# Fitting a nanobody to the strands and loops of a bacterial sorting domain

An exposed β-sheet poses a chemical problem: its hydrophobic side chains need close-fitting partners, yet any polar group covered along with them needs a hydrogen bond to replace the water it loses. Here a nanobody meets such a surface, with its adjoining loops, on a bacterial secretion system C-terminal sorting domain-containing protein.

Target sequence: MEKIYDALLAGDPSDAVVASEYILGSAYPNPFNPETSLTLALPQTARADVIVYNAMGRQVAVLNQGILPAGQHNLVFNGSNLSSGVYFVTAQIAGQTSQVQKIVLMK

Starting nanobody: QVQLQESGGGLVQAGGSLRLSCAASGSSSNFALMGWYRQAPGKQRELVAAIFLAGKALYANSVKGRFTISRDNAANTVYLQMNSLKPEDTAVYYCNVIRFEDISDNSEYWGQGTQVTVSS

Structure prediction before any mutation:
Amino acid sequence: MEKIYDALLAGDPSDAVVASEYILGSAYPNPFNPETSLTLALPQTARADVIVYNAMGRQVAVLNQGILPAGQHNLVFNGSNLSSGVYFVTAQIAGQTSQVQKIVLMK
Amino acid sequence: QVQLQESGGGLVQAGGSLRLSCAASGSSSNFALMGWYRQAPGKQRELVAAIFLAGKALYANSVKGRFTISRDNAANTVYLQMNSLKPEDTAVYYCNVIRFEDISDNSEYWGQGTQVTVSS
């Protein structure tokens, strides 16, 4: 791979940034106050729905919902108007990758 | 310390059904999130379904309409009813649970896994 992250292998072509897998990276910082960032890696243009729920399962944020181009995308979650506690970032990527990660807001 | 016991895996023909169970012991409190992941050979582990304490369920798009997750909070047990199984559902299925308020890295627990094999 030949882009932001040279450790990634170029598939066939030539491309600028080539992720090898559909991945939502770990939130950093975590714990956070009040903002954290996640890197979304897409090997191809794809739909990525990234939604944050509180510990009771209520949706509190949408970080992305729709199609994004191939490459790396920085998603920011801001908890300024939320209570300290546990939150879950969920991701449905390209209809085939599903992830959940726990993040902790500590004001 | 939490211990997870999975059961219900096995071999089934395409179109068949299985029900997975996972009982958590060693915790006096309920979990914020209980769920199932799966990993097929050569693939990364992926979320199949998760269910919050209050009953909100999340599903991977590949299993929506075919799988149903549920939990029994009194028994600290999570279930996965798997209907209309396809060969591509073949994987090791792992139970996963996550505590509410623990800010430490020790808030998430994994089972040992149970094999599900769907023959064509």

Numbering runs sequentially along each chain, with no antibody scheme, and all mutations are in the binder. The structures and binding effects are computed, and only experiments could confirm them.

At the start, binder A32, L33, F52 and I98 surround target F88. F52 also reaches target Y53 and the A55–G57 loop, while CDR3 hydrogen-bonds to target K102.

## Trial 1: N30R and L53I

With N30R in CDR1 and L53I in CDR2, the design ranks better than the start. I53 rests against target M56, which leucine did not steadily reach, so the branching of isoleucine may suit this spot. Position 30 makes no steady contact in either form. Elsewhere, binder K56 meets target Y53 and binder S104 gains a backbone hydrogen bond to target K102, while binder L47 and N61 lose theirs. Both mutations are kept.

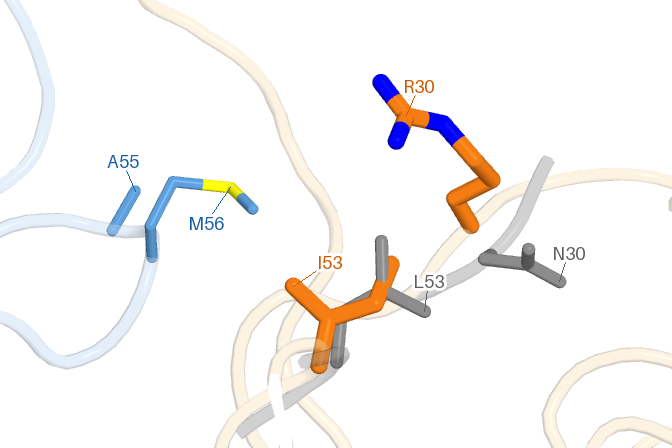
L53I and N30R with target A55 and M56; in close-ups, old side chains are gray, new ones orange and target residues blue. Here and below, any dashes link polar atoms that lie close in one sampled model; only those that persist from model to model count as bonds in the text.

## Trial 2: K56Q and S107Q

K56Q in CDR2 and S107Q in CDR3 are predicted to diminish binding greatly. Binder Q56 still lies against target Y53, but Q107 only grazes target K102, where serine made a hydrogen bond. Either that loss or the removal of lysine's charge beside an aromatic ring could contribute. Neither mutation is kept.

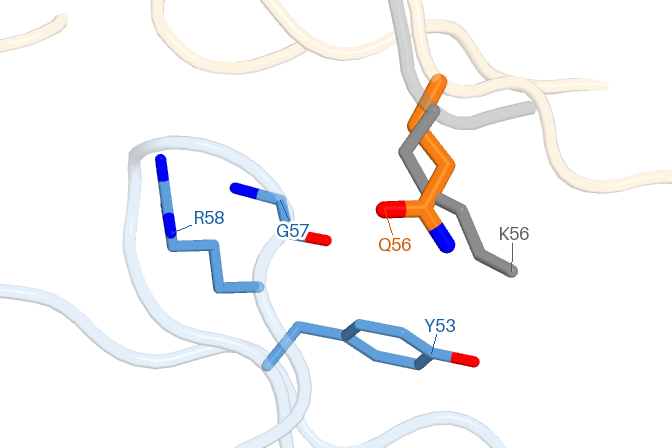
K56Q with target Y53, G57 and R58.

## Trial 3: I53Q and I98Q

Combining I53Q with I98Q, in CDR3, ranks far worse than the best design so far. Q53 lets go of target M56, and binder K56 leaves target Y53. Q98 still touches target F88, but a polar amide is probably a poor partner for that ring. Regained contacts at binder L47 and F52 do not compensate, and both isoleucines stay.

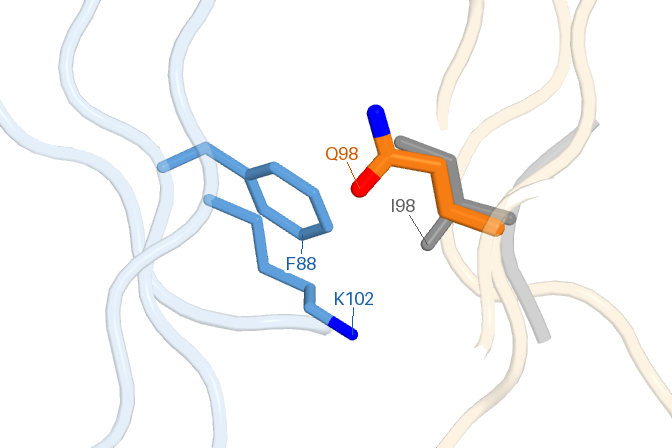
I98Q with target F88 and K102.

## Trial 4: F52Y, I98V and S107Y

The variant carrying F52Y, I98V and S107Y is expected to be a much weaker binder, and it is discarded. It has no reliably modelled position on the target, so its contacts cannot be read. The mutations add a hydroxyl to the ring nestled among target Y53, M56, G57 and F88, shorten another partner of F88, and put bulk beside target K102. Any of these could be responsible.

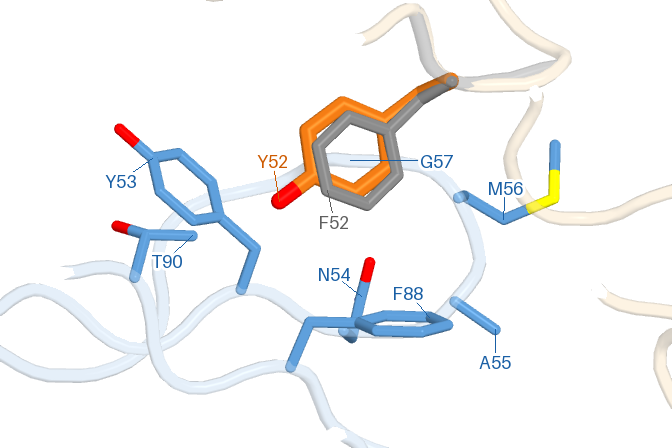
F52Y, laid onto the earlier pose, with target Y53–G57, F88 and T90.

## Trial 5: I53E and S104T

The predicted effect of I53E with S104T, in CDR3, is negative. E53 loses the contact with target M56, plausibly because a carboxylate is costly to bury against methionine. T104 also lacks the backbone hydrogen bond that serine made to target K102. The pair is dropped.

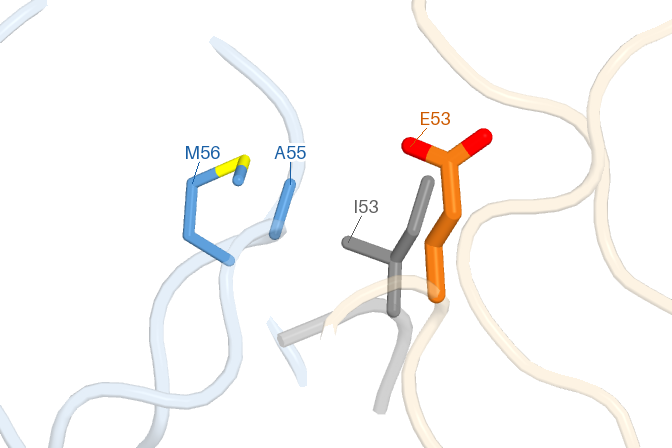
I53E with target A55 and M56.

## Trial 6: I98P and S107T

I98P and S107T together rank far worse and are set aside. P98 still touches target F88, but proline restricts the backbone and may distort the base of CDR3. Consistent with that, binder F100 leaves target M56, and binder S104 and T107 both lack the earlier hydrogen bonds to target K102, although binder R99 gains one.

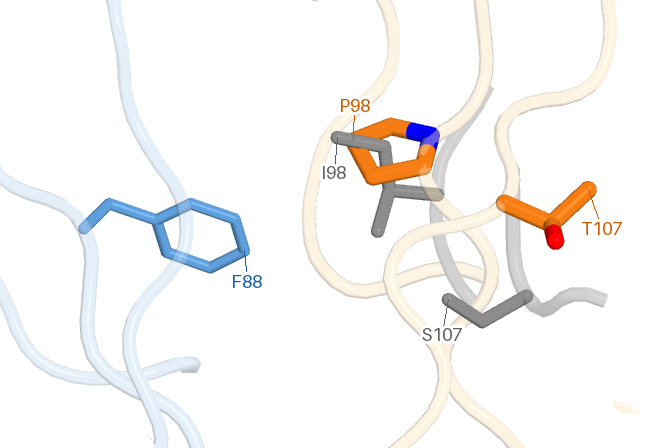
I98P and S107T with target F88, the old binder laid onto the new pose.

## Trial 7: F52V and D102V

F52V, paired with D102V in CDR3, is expected to reduce affinity sharply. No dependable binding arrangement emerges. Binder D102 only brushed target V86, whereas F52 spanned target Y53, M56, G57 and F88, so the loss of the ring is the likelier cause. Neither valine is retained.

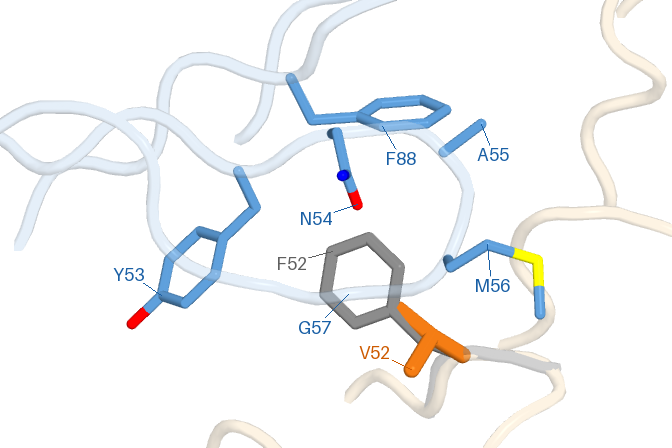
F52V, laid onto the earlier pose, with target Y53–G57 and F88.

## Trial 8: A54N, F100L and I103P

A54N in CDR2, with F100L and I103P in CDR3, is predicted to boost binding. Alanine hardly reached target M56, but binder N54 settles against target M56 and G57, hydrogen-bonds to the backbone of both, and pairs its own backbone with that of M56. A short amide is well suited to such exposed peptide groups.

L100 preserves the contacts with target A55 and M56, and P103 touches target V104 where isoleucine touched M106. Binder Q44 loses its hydrogen bond to target E21. N54 offers the clearest explanation, though its effect is not isolated. All three mutations carry forward.

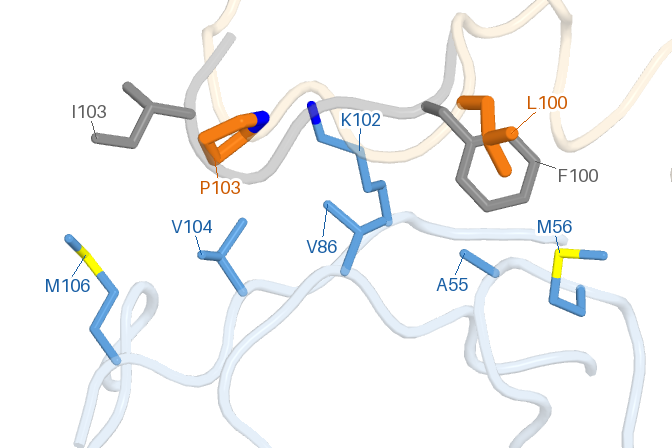
I103P and F100L with target A55, M56, V86, K102, V104 and M106.

## Trial 9: I98Y and S104T

With I98Y and S104T, the ranking is essentially unchanged. Y98 covers target F88 and extends to target K102, suggesting room for an aromatic ring. T104 keeps its backbone hydrogen bond to that lysine, while binder D102 loses one. Gains and losses may cancel, and the best design so far stands.

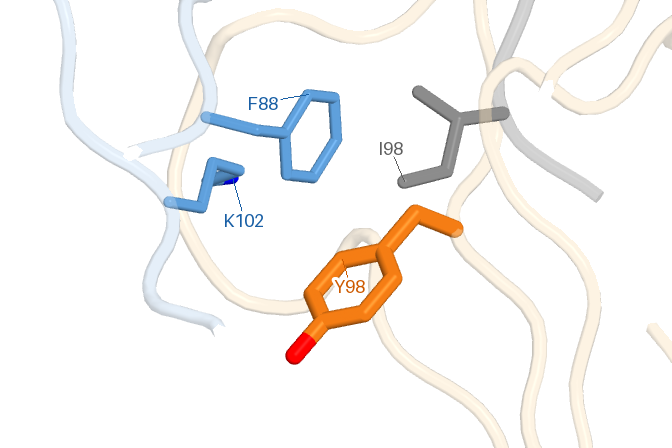
I98Y with target F88 and K102.

## Trial 10: F52S, D102E and P103A

Introducing F52S, D102E and P103A gives a design that ranks far worse. The model cannot place it with confidence. Serine would leave the space between target Y53 and F88 largely empty, although the other mutations could disturb the CDR3 contacts with target K102 and V104. None is adopted.

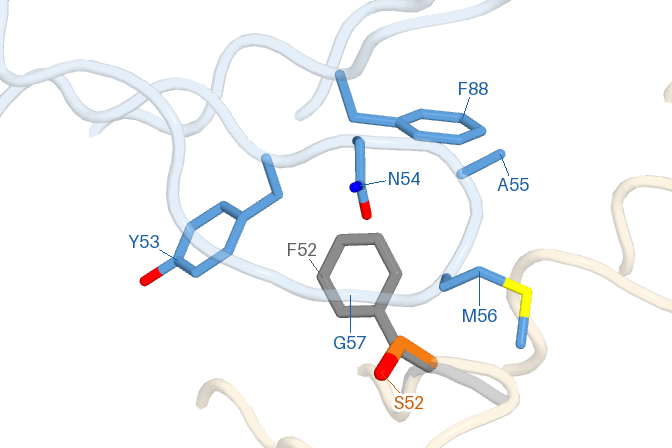
F52S, laid onto the earlier pose, with target Y53–G57 and F88.

## Trial 11: A32I and L100I

A32I in CDR1, together with L100I, has a strongly negative predicted effect. I32 adds target V86 to alanine's contacts with target A55 and F88. However, I100 no longer holds target A55 and M56, and binder D102 and S104 lose their backbone hydrogen bonds to target K102. Extra bulk at 32 or branching near the backbone at 100 may displace CDR3. Both mutations are rejected.

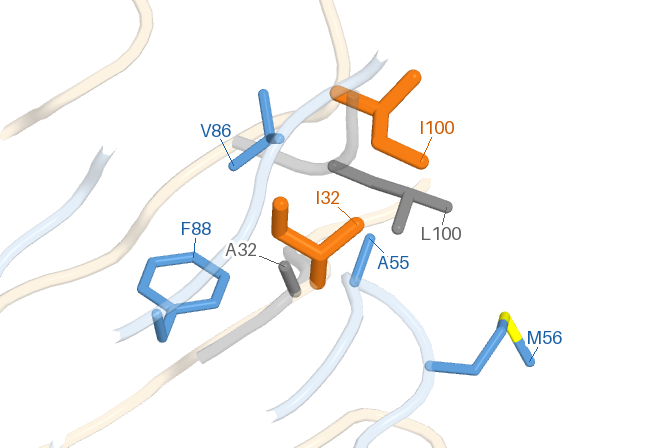
A32I and L100I with target A55, M56, V86 and F88.

## Trial 12: F52Y, I53F and S107Y

The set F52Y, I53F and S107Y is expected to make a far weaker binder and is not kept. No trustworthy complex is predicted. Larger side chains may crowd the target's M56 loop or K102. Because F52Y and S107Y also appeared together in trial 4, their effects remain inseparable.

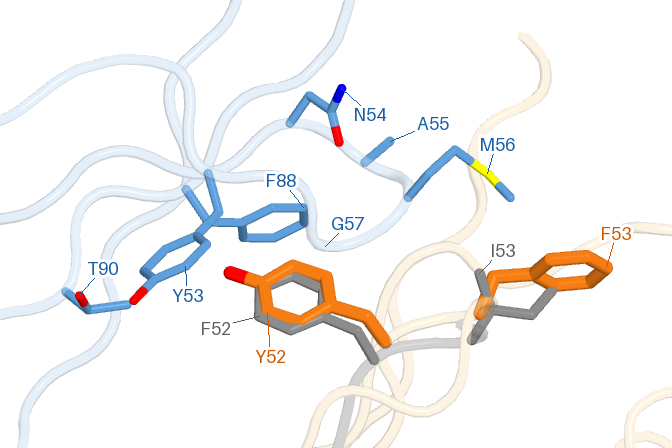
F52Y and I53F with target Y53–G57, F88 and T90.

## Trial 13: L33F and Y59G

L33F in CDR1 and Y59G in CDR2 rank worse. F33 keeps target F88 and reaches target V100, but the binder shifts on the target, perhaps to accommodate the ring. Position 59 only skims target Q92 and S98 in either form, though glycine could loosen the binder's strand. The pair is discarded.

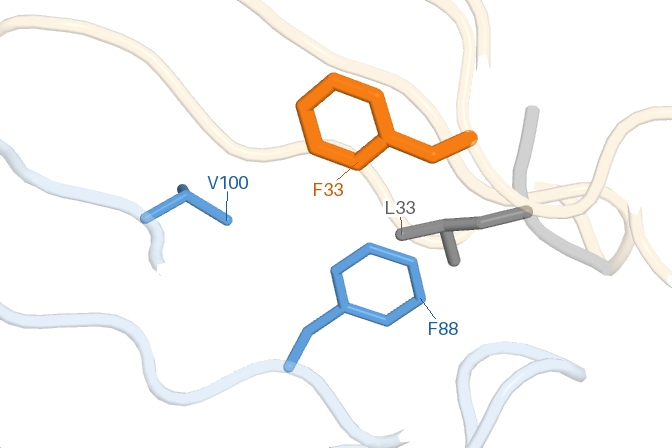
L33F with target F88 and V100.

## Trial 14: S104T and N106A

Two CDR3 mutations, S104T and N106A, are expected to enhance affinity. T104 gives up the backbone hydrogen bond to target K102 and lies against target S84 and G85. A106 makes a backbone hydrogen bond to that lysine, where asparagine had no steady contact. Binder P103 now pairs backbone to backbone with target V86, which binder L100 also touches, while binder D102 and S107 release target K102.

Since S104T brought no gain in its earlier combinations, N106A may be what lets the loop settle this way. Both are kept.

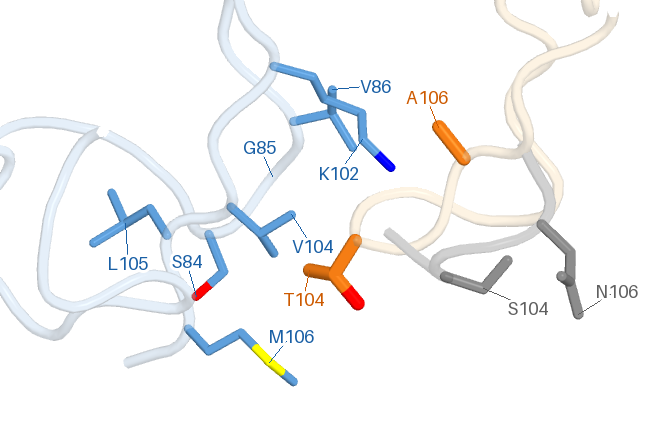
S104T and N106A with target S84–V86, K102 and V104–M106, the old binder laid onto the new pose.

## Trial 15: A32I and L58S

Pairing A32I with L58S, in CDR2, is predicted to diminish binding. I32 touches the same target A55 and F88 as alanine. S58 trades leucine's contact with target T90 for a hydrogen bond to target Q92, and binder N61 leaves target G95 to hydrogen-bond with the backbone of target I93. These probably exposed bonds may not repay the lost packing, so neither mutation stays.

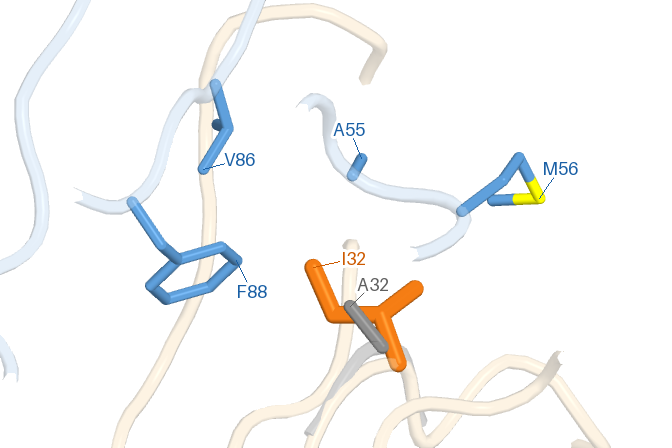
A32I with target A55, M56, V86 and F88.

## Trial 16: L33V and Y59D

For L33V with Y59D, the predicted effect is negative. V33 still meets target F88, though a shorter side chain may cover it less well. D59 loses the backbone hydrogen bond to target Q92 and hardly touches Q92 or S98. Both are dropped.

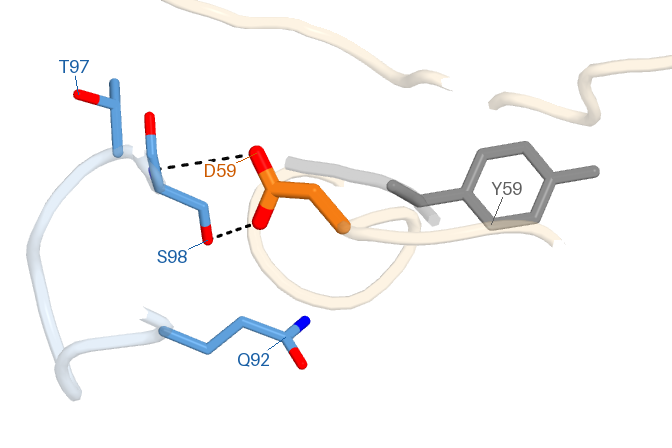
Y59D with target Q92, T97 and S98.

## The resulting design

The best design overall comes from trial 14 and carries N30R, L53I, A54N, F100L, I103P, S104T and N106A. It ranks far better than the start, and its interface is predicted with confidence.

Final nanobody: QVQLQESGGGLVQAGGSLRLSCAASGSSSRFALMGWYRQAPGKQRELVAAIFINGKALYANSVKGRFTISRDNAANTVYLQMNSLKPEDTAVYYCNVIRLEDPTDASEYWGQGTQVTVSS

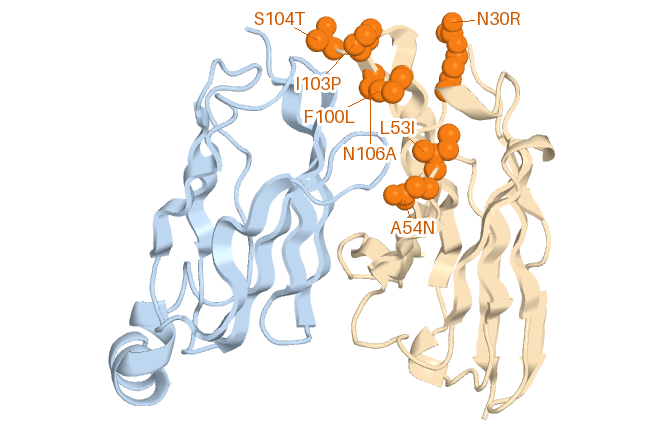
The final complex, with the target pale blue, the binder pale orange and side chains that differ from the start as orange spheres.

## What this target wants from a binder

The predictions favor a hydrophobic center around target F88, formed by binder A32, L33, F52 and I98, with tyrosine apparently tolerated at 98. At the target's M56–G57 loop they favor isoleucine at binder position 53 for the methionine and asparagine at 54 for the backbone. Binder K56, L58 and Y59 extend the interface to target Y53, T90 and Q92.

In CDR3, they favor leucine at 100 against target A55 and V86, then compact P103, T104 and A106, which follow target S84–V86 and K102 largely through backbone hydrogen bonds and close packing.

They disfavor replacing F52, polar residues at 53, glutamine or proline at 98, more bulk at 32 or 107, and resizing L33 or shrinking L58 and Y59. Every mutation was tested alongside others, so these preferences remain inferences.